# Mutating an antibody Fv against a DUF2147 domain-containing protein

Target, a DUF2147 domain-containing protein from Bradyrhizobium: MKKLLTCVAAMGCLVALHSIAQARSAFDGSWDLVFVTQRGTCDPTYNFTVNITNGIVTHPNLIRFGGYVARSGAVRASVTVQDKFASGSGRLSSNSGRGRWSGHSGTARCSGYWTAQRN

Starting Fv, with heavy and light chains each numbered sequentially: VH: EVQLVESGGGLVQPGRSLRLSCTASGFTFSDYDMSWVRQAPGKGLEWVAEIGNDNVVLHTEYAESVKGRFTISRDDSKSIVYLQMNSLRTEDTALYYCTRERDLKRKRSGITVFYMDVWGKGTTVTVSS VL: DIQMTQSPSSVSASVGDRVTITCRASQSISVKLNWYQQKPGKAPKLLIYAASSLQSGVPSRFSGSGSGTDFTLTISSLQPEDFASYFCQQSNFSTSTFGGGTKVEME

The two are predicted to dock like this:
């Protein structure tokens, strides 16, 4: 009984690992982001350089900056810095990306668009 | 000449649906955000909905009074913006205007300001028993 | 939602008068305030955007000022074609709102 359950789990794990590996690498690299405020009284722009590794968005210094990129290039991400928060969605292509964001700076509610360029 | 021409208004009973259309001409429709604004008889202006121009990153916003009942959409190949109005109420009775939005980024501050620079003549919706 | 309080609701004036209309926002909207004119039976027309910028083709007797919460539209010398309703509009928040309007009537 344990051997049969172990074999089934192992085979299932191998298939899942292969699928994850193929989905994760298309957009990996360093990306420069520009967030542009269109509505609200937040600062006019915010800039970040982020890394995408296996589809996971991270920032080297801001541990509350994160998100993921699907195989299609669809992206969801969020960031919190002190009293500032933003979340957004959009799409990446091979070297560029764009989308929308909403969030706040203290009590000021804001929204706008973002653009991305691969480094 | 820039034009916006609304259509699809009429008399309907409460609970029914209507779809408004706004046909744009004289400008590159896909470069502009669009909005609907309504005016009840003898009353002021009320913003209803807006739709962004980016067909990859979709953007819509609605006034609280219509959220869940109204849907704004656009067909850039035909230069038309639509307003699907479901579950109509008597308080939805108004002249409905289609508007074109522009934005200005001020040089020194970088602040973005939206405004409605072109208006259609409107189409009348009457919701009555 | 943000409240836009426009005053007065109406004003009776004569040709040549200086007319001042005010608009107050319930929260700061920076300079993201526009003014529209609506003549009877017609669609609204943009006069002023971004608090003080005059739309092309609008006469220089119209001016706008203000930032933050308090805004003013001024007609320096009223002309016969200026008898109309005037509306402010904020575009700072995700939902846009209009003031209640000011009707400028012939005395």
């Amino acid at each position: 009984m344990k051997k049969l359950l172990t074999c089934v789990a192992a085979m299932g794990c191998l298939v899942a690992l292969h699928s994850i590996a193929q989905a994760r690498s298309a957009f990996d690299g360093s990306w420069d982001l520009v967030f542009v405020t269109q509505r609200g009284t937040c600062d006019p722009t915010y800039n970040f350089t982020v890394n995408i590794t296996n589809g996971i968005v991270t920032h080297p210094n801001l541990i509350r900056f994160g998100g993921y990129v699907a195989r299609s290039g669809a992206v969801r991400a969020s960031v919190t810095v002190q009293d500032k928060f933003a979340s957004g969605s959009g799409r990446l292509s091979s070297n560029s990306g764009r989308g929308r964001w909403s969030g706040h700076s203290g009590t000021a509610r804001c929204s706008g668009y973002w653009t991305a360029q691969r480094n | 000449e820039v034009q916006l021409v609304e259509s699809g208004g009429g008399l309907v009973q409460p609970g029914r649906s209507l779809r408004l259309s706004c046909t744009a001409s004289g400008f590159t429709f896909s470069d502009y955000d669009m909005s609907w604004v309504r005016q009840a008889p003898g009353k002021g202006l009320e913003w209803v909905a807006e739709i962004g121009n980016d067909n990859v990153v979709l953007h819509t916003e609605y006034a609280e009074s219509v959220k869940g009942r109204f849907t704004i959409s656009r067909d850039d190949s035909k230069s038309i913006v639509y307003l699907q109005m479901n579950s109509l109420r008597t308080e939805d009775t108004a002249l409905y205007y289609c508007t074109r939005e522009r934005d200005l980024k001020r040089k020194r501050s970088g602040i973005t300001v939206f405004y409605m620079d072109v208006w259609g003549k409107g189409t009348t919706v009457t919701v009555s028993s | 939602d943000i409240q836009m309080t426009q005053s007065p609701s109406s004003v009776s004036a004569s040709v040549g008068d200086r007319v001042t209309i005010t608009c107050r926002a319930s929260q700061s909207i920076s300079v993201k305030l526009n003014w529209y004119q609506q003549k009877p039976g017609k669609a609204p027309k943009l006069l002023i955007y971004a608090a003080s910028s005059l739309q092309s083709g609008v006469p220089s007797r119209f001016s706008g000022s203000g930032s933050g919460t308090d805004f003013t539209l001024t007609i320096s010398s009223l002309q016969p074609e200026d008898f109309a309703s005037y509306f402010c509009q904020q575009s700072n928040f995700s939902t846009s709102t209009f003031g209640g309007g000011t009707k400028v009537e012939m005395e």

Nothing here rests on measurement: every structure and every effect on binding was predicted.

## Trial 1: light S94D

The binder bearing light S94D was predicted to hold the target better than the starting design did. In CDR-L3, light Ser94 had only grazed target Arg39, whereas Asp94 formed a hydrogen bond to Ser111 on a target strand. A carboxylate reaches farther than a serine hydroxyl and is a good acceptor, and its charge probably also suited this arginine-rich site. Elsewhere, heavy Val56 lost its contact with target Arg98. This variant became the incumbent, the design on which further mutations were made.

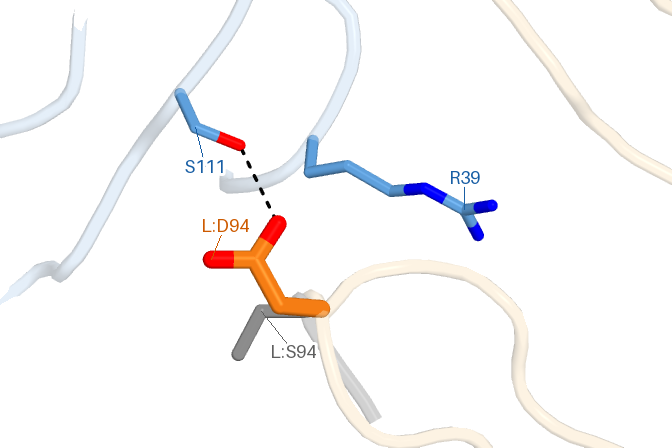
Light S94D, with the old side chain in gray, the new one in orange, and target Arg39 and Ser111 in blue. These views use one predicted model apiece and draw its polar contacts as dashes; a bond that most other predictions lack is treated as absent in the text.

## Trial 2: light K32R and light F93S

Light K32R and F93S were tested together, and predicted binding improved. In CDR-L1, light Arg32 kept the hydrogen bond that lysine had made to the backbone of target Gly40 and also lay against target Arg39. In CDR-L3, light Phe93 had merely brushed target Arg39 and Arg109, while Ser93 made a backbone hydrogen bond to Arg39.

The broad guanidinium group may have fitted the target loop better, and removing a bulky ring may have let CDR-L3 settle. This trial alone could not divide the credit. Both mutations were carried forward.

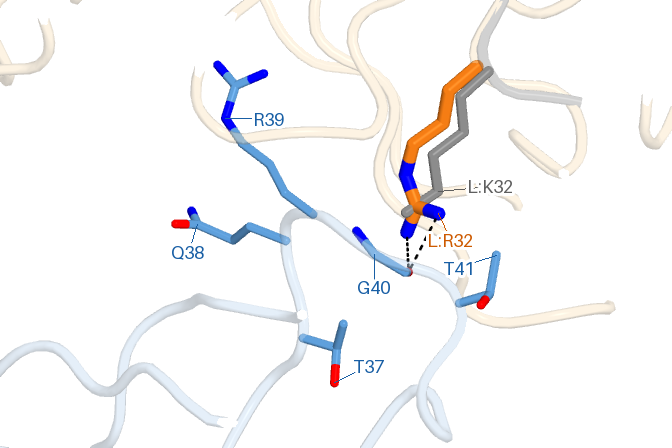
Light K32R beside the target stretch from Thr37 to Thr41, including Arg39 and Gly40.

## Trial 3: heavy D33Y

The computed verdict on heavy D33Y was improved binding. Heavy Asp33, in CDR-H1, had made no lasting contact with the target, but Tyr33 hydrogen-bonded to both target Gln38 and Arg100. The ring presumably carried its hydroxyl to target strand residues that the short aspartate could not reach. Although the backbone bond from light Ser93 to target Arg39 disappeared, this variant became the incumbent.

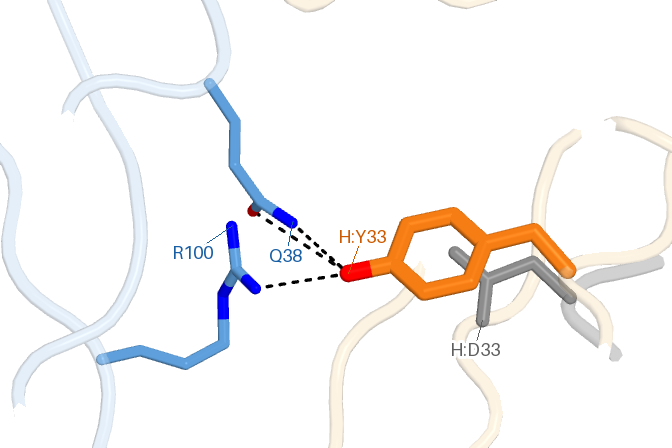
Heavy D33Y with target Gln38 and Arg100.

## Trial 4: heavy V56D and light R32N

Given heavy V56D and light R32N, predicted binding dropped sharply. Heavy Val56, in CDR-H2, had rested against target Arg91. Asp56 instead contacted target Tyr113 and Arg100, forming a salt bridge with the latter. Light Asn32 kept neither of arginine's contacts with target Arg39 and Gly40.

The binder also shifted on the target. Heavy Asp54 lost its salt bridge to target Arg98, and heavy Val57 left target Gly99 and Arg100, although light Ser93 regained its backbone bond. One new salt bridge evidently did not repay these losses, but neither mutation could be blamed alone. The incumbent stayed.

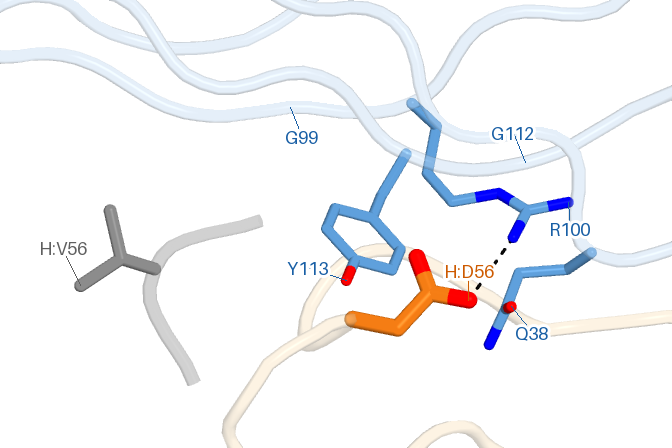
Heavy V56D, with the old binder laid onto the new pose, near target Gln38, Arg100 and Tyr113.

## Trial 5: light S91T

Relative to the incumbent, light S91T seemed to leave modelled complex formation unaffected. This CDR-L3 residue made a backbone hydrogen bond to target Arg39 as either serine or threonine. A main-chain bond can survive a conservative change of side chain, which probably explained why the extra methyl group mattered little. Light Ser91 was retained.

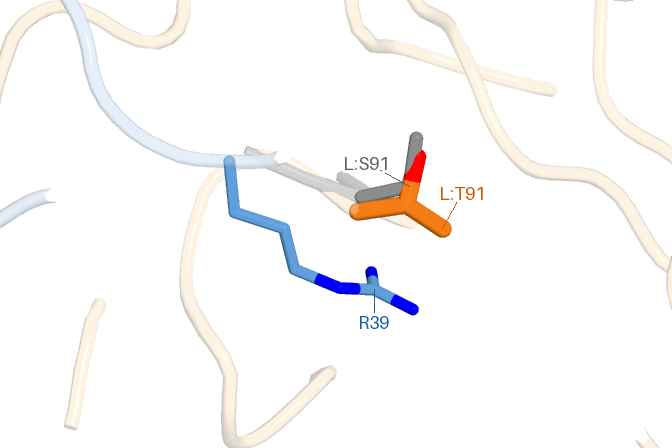
Light S91T with target Arg39.

## Trial 6: light S93G

The predicted interface with light S93G was likely about as good as the incumbent's. Serine and glycine both made only marginal contact with target Arg39, and light Arg32 stopped packing against that residue at no evident cost. The serine hydroxyl therefore appeared dispensable, but removing it offered no advantage, and the incumbent stood.

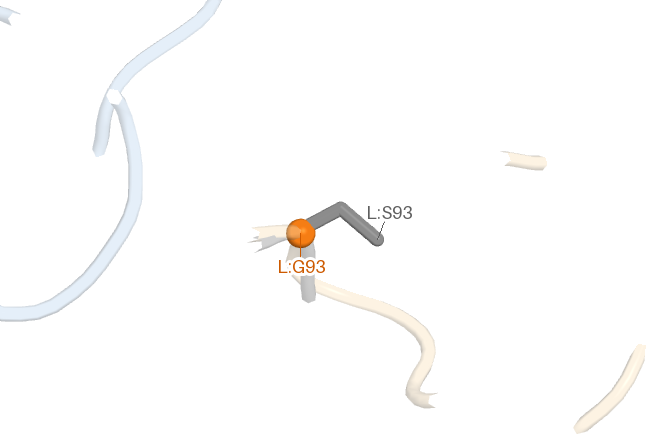
Light S93G, with no target residue near enough to be drawn.

## Trial 7: heavy Y33H

The binder bearing heavy Y33H was expected to stick less well than the incumbent. The hydrogen bonds to target Gln38 and Arg100 vanished, and heavy His33 found no stable partner. Heavy Val56 gained contact with target Arg98, which did not compensate. Histidine is aromatic and can form hydrogen bonds, but it is shorter than tyrosine, so reach was probably what it lacked. Heavy Tyr33 was kept.

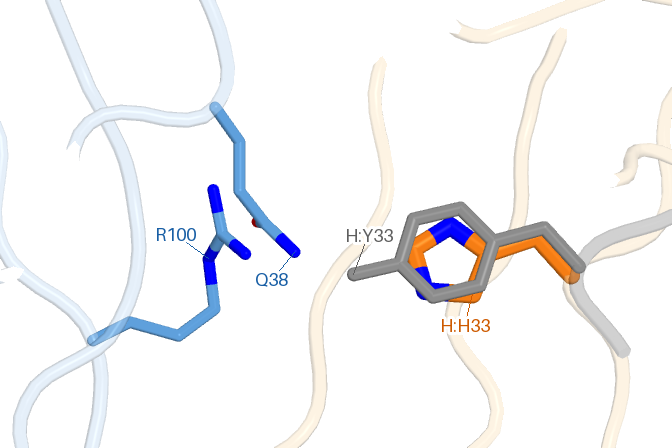
Heavy Y33H with target Gln38 and Arg100.

## Trial 8: heavy Y33D and light D94E

For heavy Y33D combined with light D94E, the predicted consequence was weaker binding. Returning heavy position 33 to aspartate removed the hydrogen bonds to target Gln38 and Arg100. Meanwhile, the longer light Glu94 kept the bond to target Ser111, packed against Arg39 and Ser111, and added a salt bridge to Arg100. The backbone bond of light Ser93 also returned.

Trials 3 and 7 pointed to the missing tyrosine as the likely cause. Light D94E was never tested alone, so the worth of its added contacts remained unknown. Neither mutation was kept.

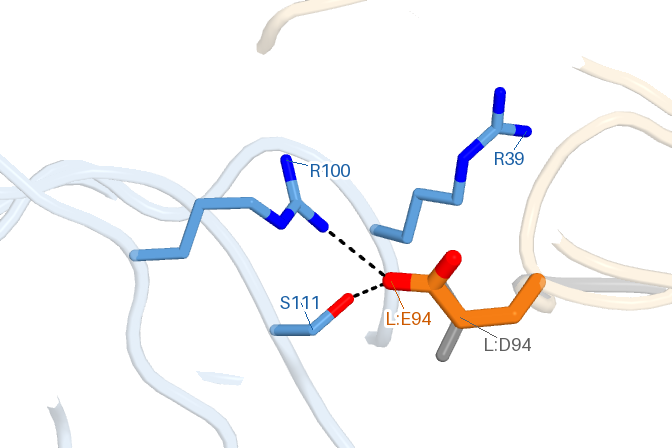
Light D94E with target Arg39, Arg100 and Ser111.

## Trial 9: light S28A

The verdict on light S28A was that predicted binding held steady. This CDR-L1 position only skimmed target Thr41 before and after the mutation. With no hydrogen bond to the target at stake, the hydroxyl apparently contributed little. The incumbent was unchanged.

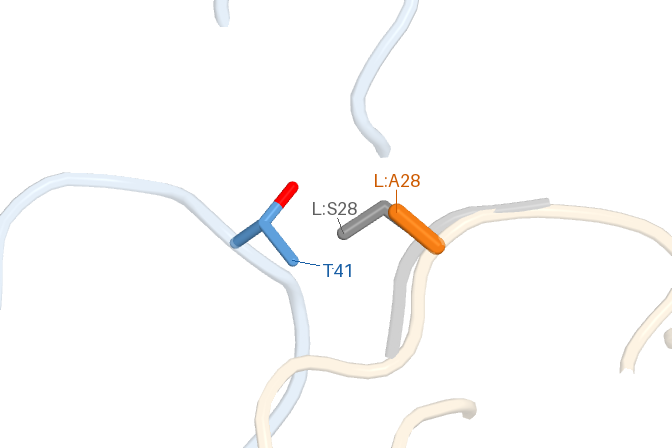
Light S28A with target Thr41.

## Trial 10: light R32E

With light R32E, computed binding fell steeply. Light Arg32 had lain against target Arg39 and hydrogen-bonded to the Gly40 backbone, whereas Glu32 made only glancing contact with target Gln38 and Gly40. The backbone bond of light Ser93 reappeared without rescuing the design.

A carboxylate cannot replace arginine as a hydrogen-bond donor. Although the target site was rich in positive charge, this position seemed to need a long donor for the loop backbone, a reading also consistent with asparagine falling short in trial 4. Light Arg32 stayed.

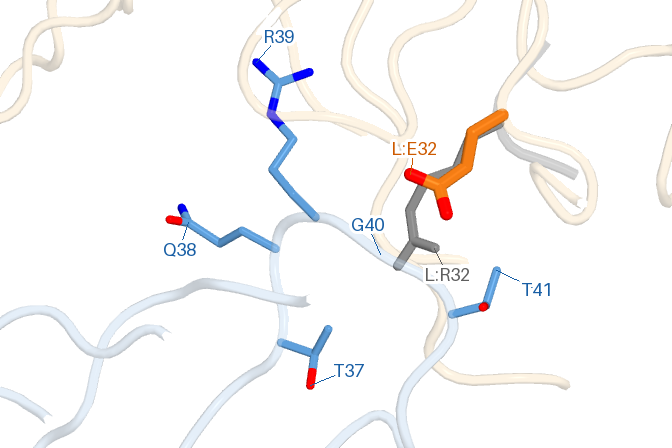
Light R32E beside target Thr37 to Thr41, including Gln38, Arg39 and Gly40.

## Trial 11: heavy H59T

Compared with the incumbent, heavy H59T appeared to disfavor complex formation in the model. Both side chains at this CDR-H2 position packed against target Arg100, and the differences lay elsewhere. Heavy Tyr33 lost its hydrogen bond to target Gln38 and heavy Val57 lost contact with target Arg98, while light Ser93 recovered its backbone bond. The histidine ring may have helped hold the surrounding interface in place in a way that the smaller, branched threonine could not. The mutation was dropped.

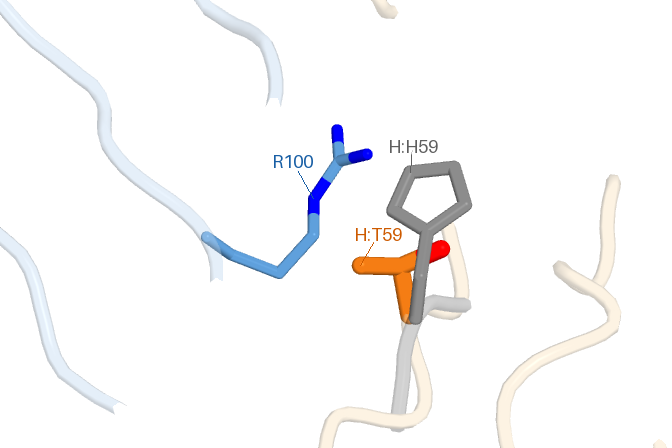
Heavy H59T with target Arg100.

## Trial 12: light S93F

The interface predicted for light S93F was likely far worse than the incumbent's. The contacts did not explain this, since both residues scarcely touched target Arg39. One possibility was that the bulky ring disturbed the shape of CDR-L3, which would fit the tolerance of both serine and glycine. By reversing F93S alone, this trial suggested that removing phenylalanine had contributed to the gain in trial 2. Light Ser93 was retained.

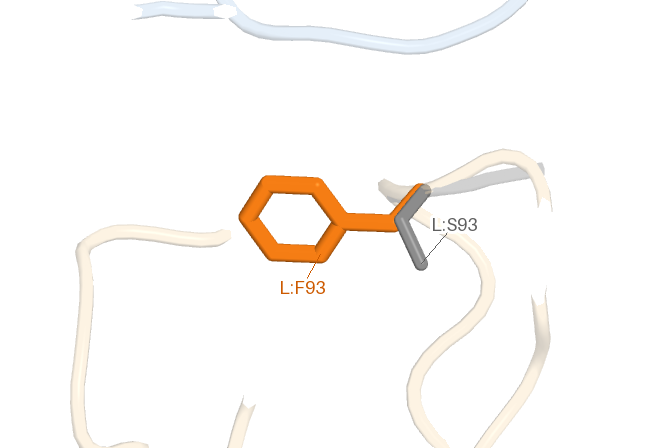
Light S93F, with no target residue close enough to appear.

## Trial 13: light S28H

The binder bearing light S28H was predicted to hold the target about as well as the incumbent did. Like serine, histidine only brushed target Thr41, and light Asn92 lost its packing against target Gly40 with no clear penalty. Together with S28A, this suggested a peripheral position that accepted both smaller and larger side chains. The mutation was not adopted.

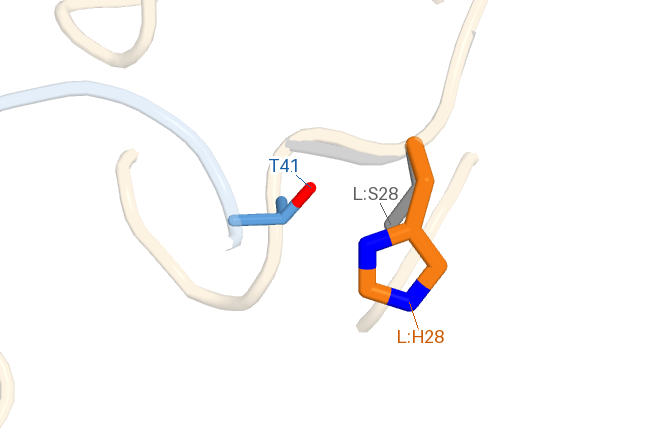
Light S28H with target Thr41.

## Trial 14: heavy E101D

Given heavy E101D, predicted binding stayed roughly level. Heavy Glu101, in CDR-H3, had formed a salt bridge with target Arg39, and Asp101, one methylene shorter, made no persistent target contact. The bridge may have been expendable because heavy Glu50 still paired with the same arginine. The incumbent kept Glu101.

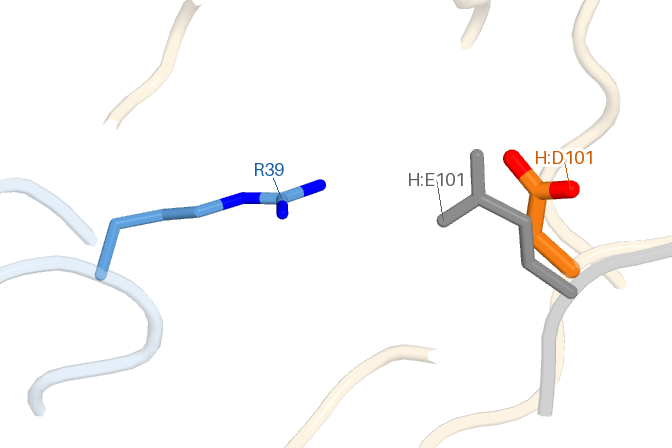
Heavy E101D with target Arg39.

## The best design

The best design overall was the one from trial 3, carrying heavy D33Y and light K32R, F93S and S94D. It was predicted to bind far better than the start, and its interface was modelled with confidence.

Final sequence: VH: EVQLVESGGGLVQPGRSLRLSCTASGFTFSDYYMSWVRQAPGKGLEWVAEIGNDNVVLHTEYAESVKGRFTISRDDSKSIVYLQMNSLRTEDTALYYCTRERDLKRKRSGITVFYMDVWGKGTTVTVSS VL: DIQMTQSPSSVSASVGDRVTITCRASQSISVRLNWYQQKPGKAPKLLIYAASSLQSGVPSRFSGSGSGTDFTLTISSLQPEDFASYFCQQSNSDTSTFGGGTKVEME

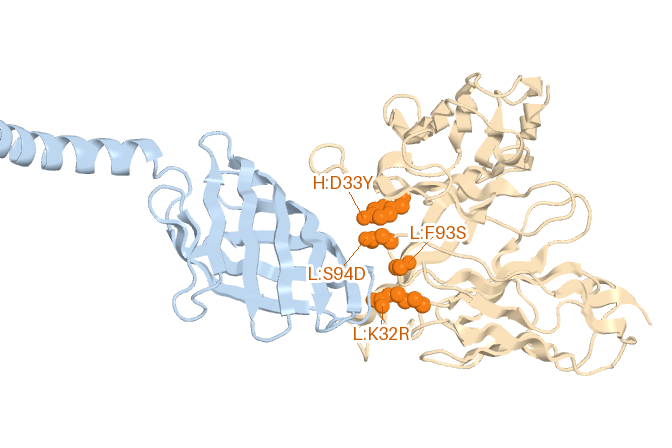
The whole final complex, with the target in pale blue, the binder in pale orange, and side chains that differ from the start as orange spheres.

## What this target wants from a binder

At the target's Arg39 and Gly40, the predictions favored a long hydrogen-bond donor at light 32. Arginine served, although it was never compared with lysine in isolation. They also favored a small residue at light 93 and aspartate over serine at light 94, facing target Ser111. Backbone bonds from light Ser91 and Asn92, salt bridges from heavy Glu50 and Glu101, and packing by heavy Thr112 and Phe114 around target Gln38 completed this region.

At the target's Gln38 and Arg100, the predictions favored the long reach of tyrosine at heavy 33, with histidine preferred to threonine at heavy 59. Heavy Asp54 paired with target Arg98 and heavy Val57 lay along Arg98 to Arg100, though neither binder residue was varied.

The changes to avoid, by these predictions, were glutamate at light 32, phenylalanine at light 93, shorter side chains at heavy 33, and the combination of heavy Asp56 with light Asn32. Substitutions at light 28, and conservative ones at light 91 and heavy 101, made little difference. Despite the target's many arginines, added negative charge was not favored everywhere: each side chain apparently had to reach and suit its own local partner.